# Antibody variants against a glyoxalase-domain protein

Our target was a glyoxalase/fosfomycin resistance/dioxygenase domain-containing protein from Actinomycetes.

Target sequence: MTERLRIEFFPSDVDRSVAFYELLGFEVTGRSVGPPAYASVKLGDVRIGLCEAAPVDPAARTLPVGTEIVIEVDDVKQRRDEFVGRVVVLAADLVEREWGLSDFRVTDPDGYYLRFTSHR

Starting antibody Fv, with VH and VL each numbered sequentially: VH: QVQLVQSGAEVKKPGSSVKVSCKASGYTFTDYTIHWVRQAPGQGLEWIGVINPETGRAAYNQKFKGRATITADKSTSTAYMELSSLRSEDTAVYYCAREEYDDDGPTGLLGVWGQGTLVTVSS VL: QIQLTQSPSSLSASVGDRVTITCSASSSVSYIYWYQQKPGKAPKAWIYKTKNLESGVPSRFSGSGSGTDYTLTISSLQPEDFATYYCQQWTSSEITFGGGTKVEIK

Predicted complex (target, then binder):
Amino acid sequence: MTERLRIEFFPSDVDRSVAFYELLGFEVTGRSVGPPAYASVKLGDVRIGLCEAAPVDPAARTLPVGTEIVIEVDDVKQRRDEFVGRVVVLAADLVEREWGLSDFRVTDPDGYYLRFTSHR
Amino acid sequence: QVQLVQSGAEVKKPGSSVKVSCKASGYTFTDYTIHWVRQAPGQGLEWIGVINPETGRAAYNQKFKGRATITADKSTSTAYMELSSLRSEDTAVYYCAREEYDDDGPTGLLGVWGQGTLVTVSS
Amino acid sequence: QIQLTQSPSSLSASVGDRVTITCSASSSVSYIYWYQQKPGKAPKAWIYKTKNLESGVPSRFSGSGSGTDYTLTISSLQPEDFATYYCQQWTSSEITFGGGTKVEIK
């Protein structure tokens, strides 16, 4: 009787999306030709479903309003360095915030925006 | 009991078509995709394609695109696979199978199989 | 399209033998599934996501591997294990099977 969260994203190209999340260290936990095509990826307790959908017009993309997806990691600086070493392009580089935590941001190939920070 | 029950064996002439049925029971038909896999005598397994019964969308192995048509009838909980322009090489046992789901969604595992339908193509 | 090559295509073994079957992918895959098939019967799901035994599968079976190289191992072969074993992979566009490995009584 324990509730869990899964985030669903709707990429236009599931294989491209999987490749991106694997580059961030996610493990593929499931895949299906569908239709719609589907993959599931996991990083620790973070679960993301990737479900094929029609492409979104790139000109219509904006940063999210009213919602953020925040992934907490043990060592945010180390994680940032690993991503950059794998040639991940950051949407915003590591910044120390006034509340004492640091974060950096990435955008996936379909424009989904993720913030990485320490969990302390 | 989750079951997939297939139609009976068929003998067909080259150039004709065959339509194999796969009736599902014991679960909600529209919640799971149905795959079709064939096996020629003494040979291995070959994936033909899949249908999502909820939407009616299908996807196919490139080898069979243009010859195979996979459909589903929600009202009878039955999936169908039709193969046209039959050749002797199409002689095989045709299986339907349900893709299994777990906590992370669809798995790609074919966990429940029909009994198979022998299609013999001979002149 | 990813090709799966199983080796050997057949083998003969005695009850109690340790048996290892390999499945090599032409490019890296995330997981491999294994199926057991007995003559005249539909395949049965046997090992999912490389290493996880399906319900009812005896603990003498194990699966391992990553990337392109995967194995199924039977630690002490039993009479009921004589069958053909197939590996399977999937992508977002297709499912493919290996050619099968037939395990026969010596």

Every structure and outcome here was computed, and none was measured in an experiment.

## 1. VH P106→T and VL S93→V

The first mutant paired VH P106→T in CDR-H3 with VL S93→V in CDR-L3. The starting antibody could not be placed reliably on the target, so the old contacts were unknown. This variant was predicted to bind less tightly than the start, which remained the running best. Its placement was also uncertain, leaving no structural explanation.

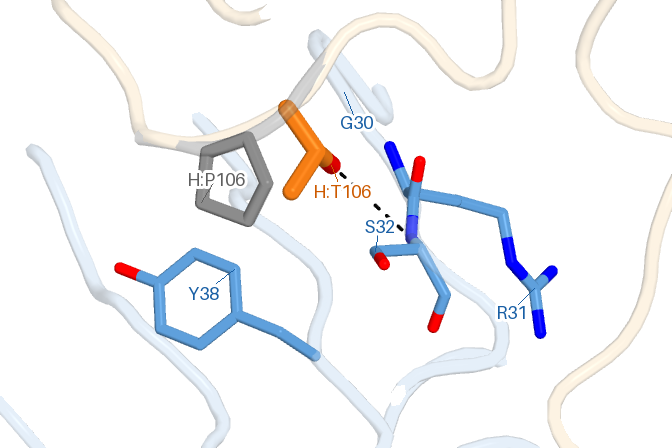
VH P106→T near target G30, R31, S32 and Y38, with the old side chain gray, the new one orange and target residues blue. Throughout, dashed lines are the polar contacts of just the one model drawn; the text counts only contacts that most of the models share.

## 2. VH D104→W and VL S30→F

Next came two aromatics, VH D104→W in CDR-H3 and VL S30→F in CDR-L1, again replacing residues with unknown partners. Our model estimated that the pair diminished binding, and it was dropped. No dependable pose emerged to tell us why.

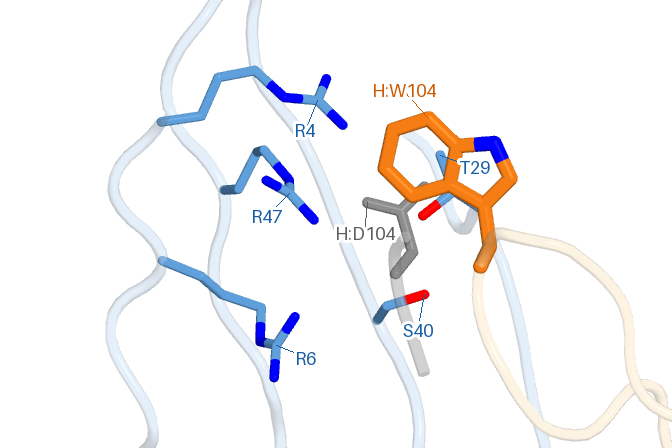
VH D104→W near target R4, R6 and R47.

## 3. VL Y31→L

VL Y31→L replaced a CDR-L1 tyrosine whose contacts were likewise unresolved. With this mutation, the modelled complex seemed more tightly bound, and it became the running best. The antibody now had a credible pose, with the leucine against target V28 and T29. A smaller, nonpolar side chain probably fitted this strand better than the tyrosine ring.

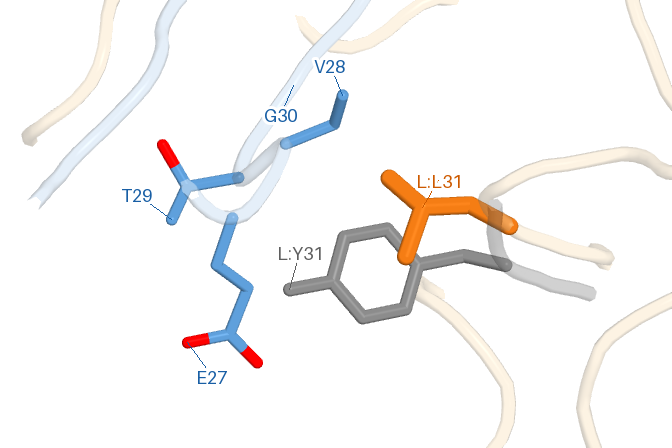
VL Y31→L beside target V28, T29 and G30.

## 4. VH P106→D and VL S93→K

Two charges arrived together in VH P106→D and VL S93→K. The proline had rested on target S32 and Y38, while the serine had grazed target V33. The predicted grip tightened, and both mutations were carried forward.

The aspartate only brushed target G30, and the lysine stayed at the edge of target V33. Elsewhere, VH D104 gained a salt bridge to target R4, while VH D103 lost its backbone hydrogen bonds to target R6 and R47, and VH V50 eased off target G34. Extra negative charge on CDR-H3 may have suited this arginine-rich surface, but we could not credit either mutation alone.

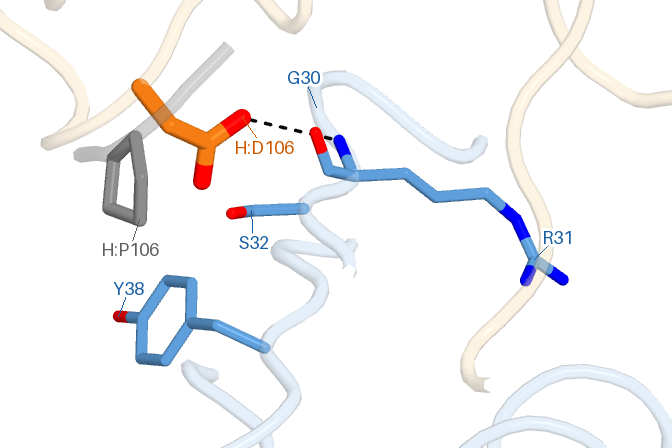
VH P106→D near target G30, S32 and Y38.

## 5. VL E94→D

VL E94→D shortened an acidic CDR-L3 residue that had lightly touched target V33. The computed consequence was roughly preserved binding, so the running best stood. Aspartate kept the charge and the faint contact, suggesting that length mattered little here.

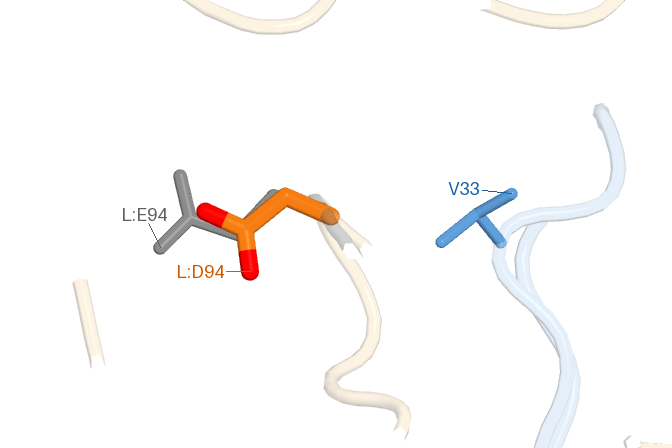
VL E94→D beside target V33.

## 6. VH V50→I and VH G108→Y

This mutant added bulk through VH V50→I in CDR-H2 and VH G108→Y in CDR-H3. The valine had skimmed target V33, G34 and P35, and the glycine target R31. In predicted binding, the variant underperformed the running best and was set aside.

Isoleucine settled against target V33, but tyrosine found no lasting partner, and VH N52 lost both its packing and its hydrogen bond with target P35. Either larger residue might have nudged the antibody off that loop.

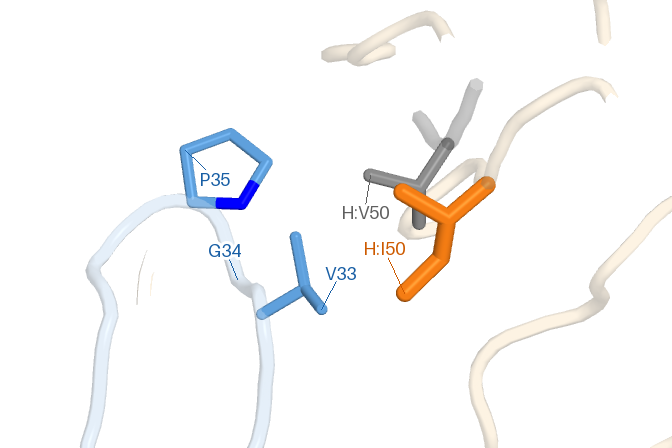
VH V50→I beside target V33, G34 and P35.

## 7. VH G105→L and VL S92→D

Here VH G105→L in CDR-H3 accompanied VL S92→D in CDR-L3. The glycine had just reached target R6, while the serine had hydrogen-bonded to target D15 through both backbone and side chain. The variant was predicted to bind far less tightly than the running best and was discarded.

It no longer had a reliable pose. An aspartate facing target D15 plausibly caused repulsion, although losing a flexible glycine could also have distorted CDR-H3.

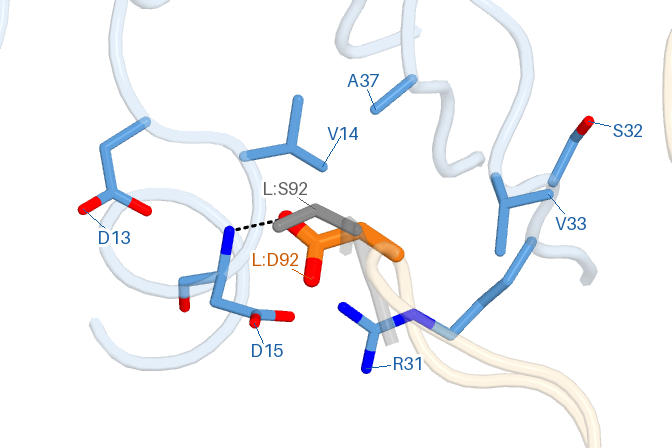
VL S92→D near target D13, V14 and D15.

## 8. VH V50→W

VH V50→W put tryptophan where valine had lightly met the target loop from V33 to P35. Our model estimated that this greatly diminished binding, so valine stayed. The antibody's placement became uncertain, and the likeliest reading was that the large ring had no room.

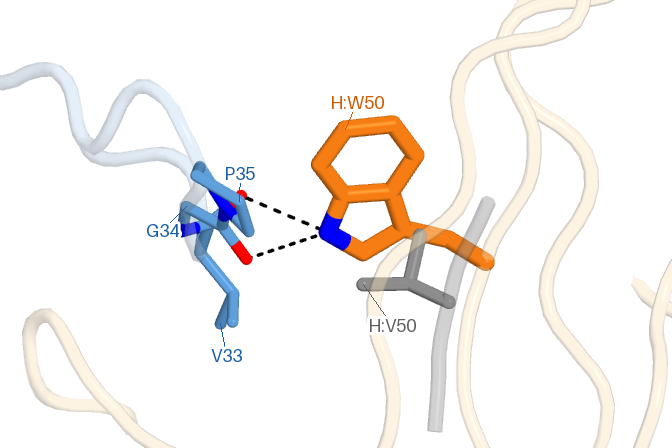
VH V50→W beside target V33, G34 and P35.

## 9. VH R57→P

Further along CDR-H2, VH R57→P replaced an arginine that lay against target P35. With proline, the predicted complex seemed more loosely bound, and the mutation was not kept. Proline still leaned on target P35, so the contacts did not explain the loss. Its rigid backbone may have strained CDR-H2.

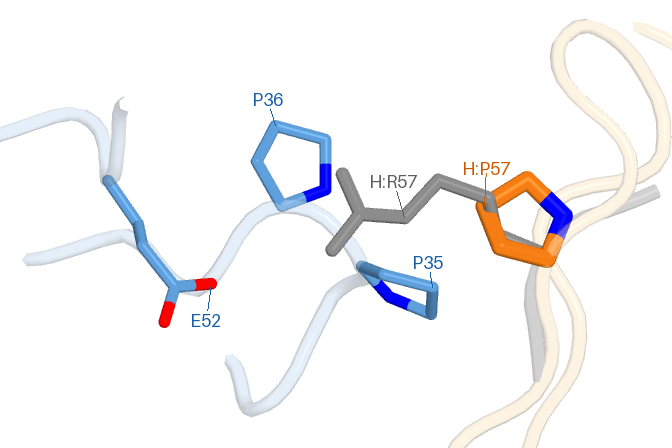
VH R57→P near target P35, P36 and E52.

## 10. VL T91→D

In CDR-L3, VL T91→D changed a threonine in glancing contact with target D15, R31, S32 and V33. The modelled grip loosened, and threonine was retained.

The aspartate did form a salt bridge with target R31, but neighboring VL S92 lost its backbone hydrogen bond to target D15. A new charge pair apparently could not repay that disturbance, perhaps because it also brought two acids close together.

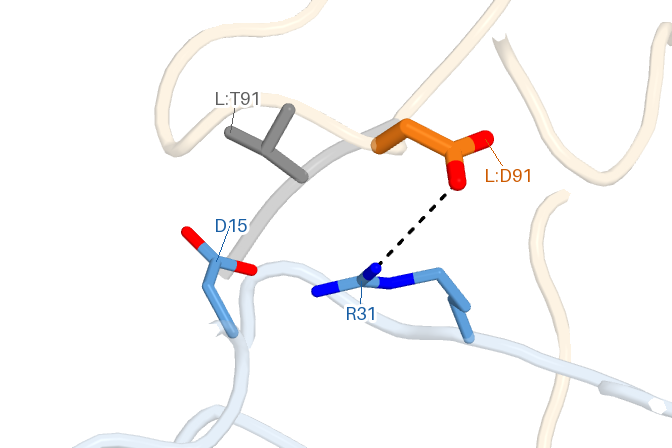
VL T91→D near target D15 and R31.

## 11. VL E94→I

VL E94→I swapped the glutamate bordering target V33 for a hydrophobic residue. The predicted consequence was weakened binding, so glutamate remained. Isoleucine made the same marginal contact, which offered no explanation. Since aspartate had been tolerated, the position may have favored negative charge or simply polarity.

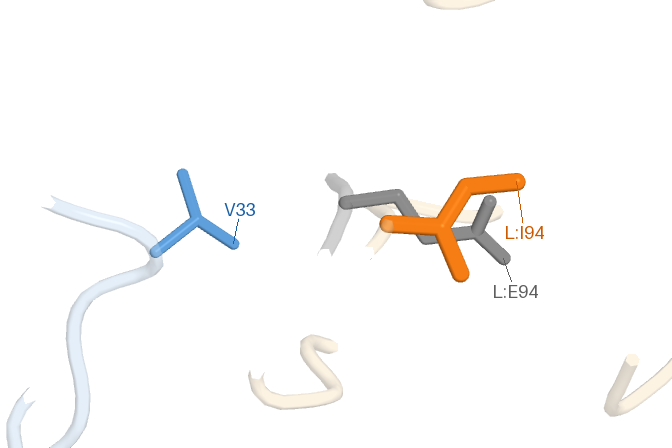
VL E94→I beside target V33.

## 12. VL W90→T

VL W90→T removed a large CDR-L3 ring that had lain across target R31, S32 and V33. This variant's computed binding outperformed the running best, and it took over that role.

Threonine packed only against target S32, but VH V50 now pressed on target V33, and VL S30 gained a hydrogen bond to target R31. The tryptophan, for all its contacts, may have held these other residues away from the target.

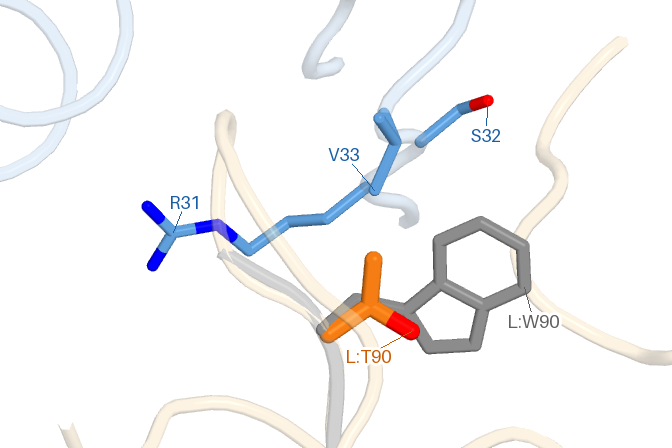
VL W90→T beside target R31, S32 and V33.

## 13. VH V50→T

VH V50→T exchanged the valine, now seated on target V33, for a polar residue of similar shape. The variant was predicted to bind about as tightly as the running best, which stayed in place.

Threonine only skimmed target V33, G34 and P35, while VH G108 gained a backbone-to-backbone hydrogen bond with target R31. Taken with the isoleucine and tryptophan mutants, this suggested that small size mattered more than polarity here.

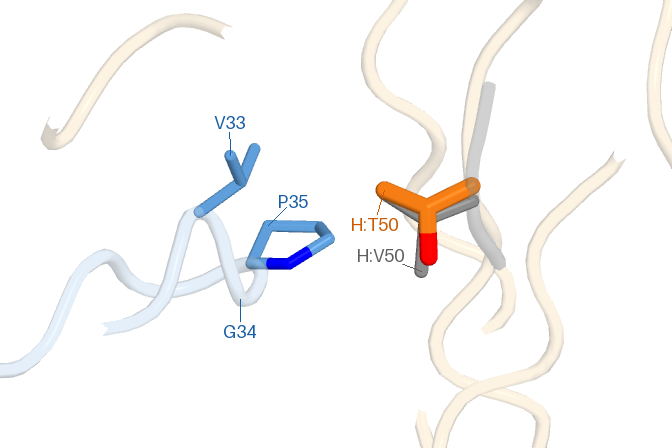
VH V50→T beside target V33, G34 and P35.

## 14. VH D104→L and VH G108→H

VH D104→L and VH G108→H both altered CDR-H3. The aspartate had formed a salt bridge with target R4, and the glycine had brushed target R31. Our model estimated that binding was essentially unchanged, and neither mutation was adopted.

Leucine sat loosely by target R4, R6 and R47, and histidine made no persistent contact. However, VH D106 gained a salt bridge to target R47, possibly compensating for the lost one.

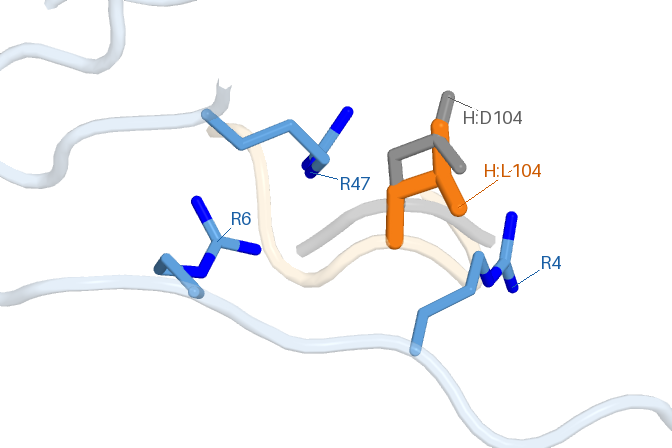
VH D104→L near target R4, R6 and R47.

## 15. VH G111→E

VH G111→E added an acid at a CDR-H3 position with no stable target contact. With it, the modelled complex seemed about as tightly bound, and the running best was unchanged. Glutamate found no steady partner either, which probably explained the tolerance. VH G108 gained a main-chain hydrogen bond with the backbone of target R31, without evident benefit.

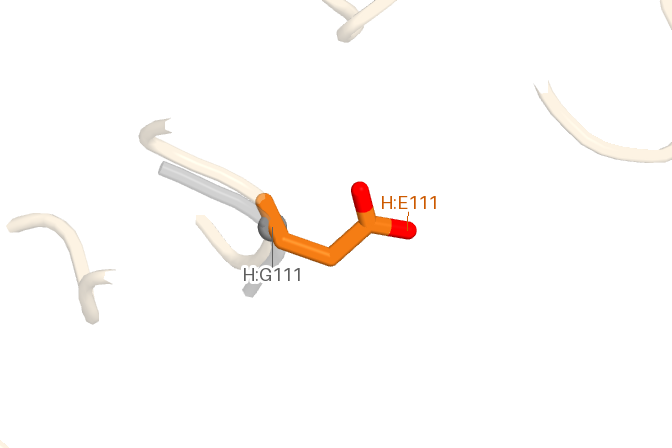
VH G111→E, with no target residue close enough to be drawn.

## What this target wants from a binder

The best design overall was mutant 12, carrying VH P106→D with VL Y31→L, W90→T and S93→K. It was predicted to bind far better than the start, with moderate confidence in its interface.

Final sequence: VH: QVQLVQSGAEVKKPGSSVKVSCKASGYTFTDYTIHWVRQAPGQGLEWIGVINPETGRAAYNQKFKGRATITADKSTSTAYMELSSLRSEDTAVYYCAREEYDDDGDTGLLGVWGQGTLVTVSS VL: QIQLTQSPSSLSASVGDRVTITCSASSSVSLIYWYQQKPGKAPKAWIYKTKNLESGVPSRFSGSGSGTDYTLTISSLQPEDFATYYCQQTTSKEITFGGGTKVEIK

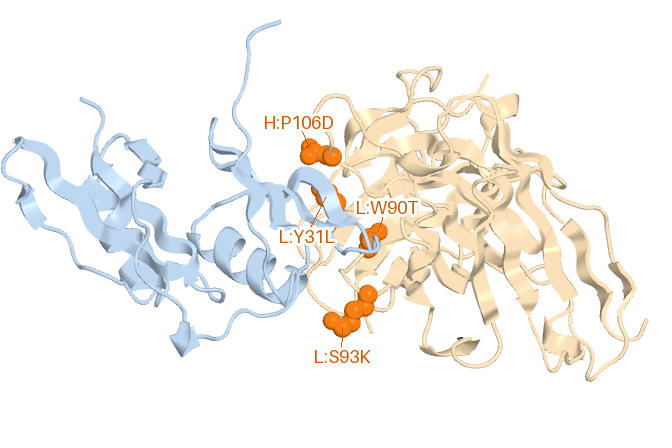
The whole final complex, with the target pale blue, the binder pale orange and side chains that differ from the start as orange spheres.

The predictions favored modest side chains along the target's stretch from V28 to V33. Leucine at VL 31 covered target T29 and G30, threonines at VL 90 and VH 107 met target S32, and valine at VH 50 joined framework VH W47 on target V33. Threonine served about equally at VH 50. Just beyond, VH N52 and VH R57 held target P35, with the asparagine hydrogen-bonding to its backbone.

Polar partners completed the modelled interface. VL S92 hydrogen-bonded to target D15 and rested on target V14, VL S30 bonded to target E22 and R31, and VH E99 bonded to target S32. An acid at VH 104 or 106 could pair with a target arginine, and either acid suited VL 94.

The predictions disfavored large aromatics at VH 50, VL 31 and VL 90, proline at VH 57, and isoleucine at VL 94. They also argued against acids near target D15, directly at VL 91 and more tentatively at VL 92, which changed only as part of a pair.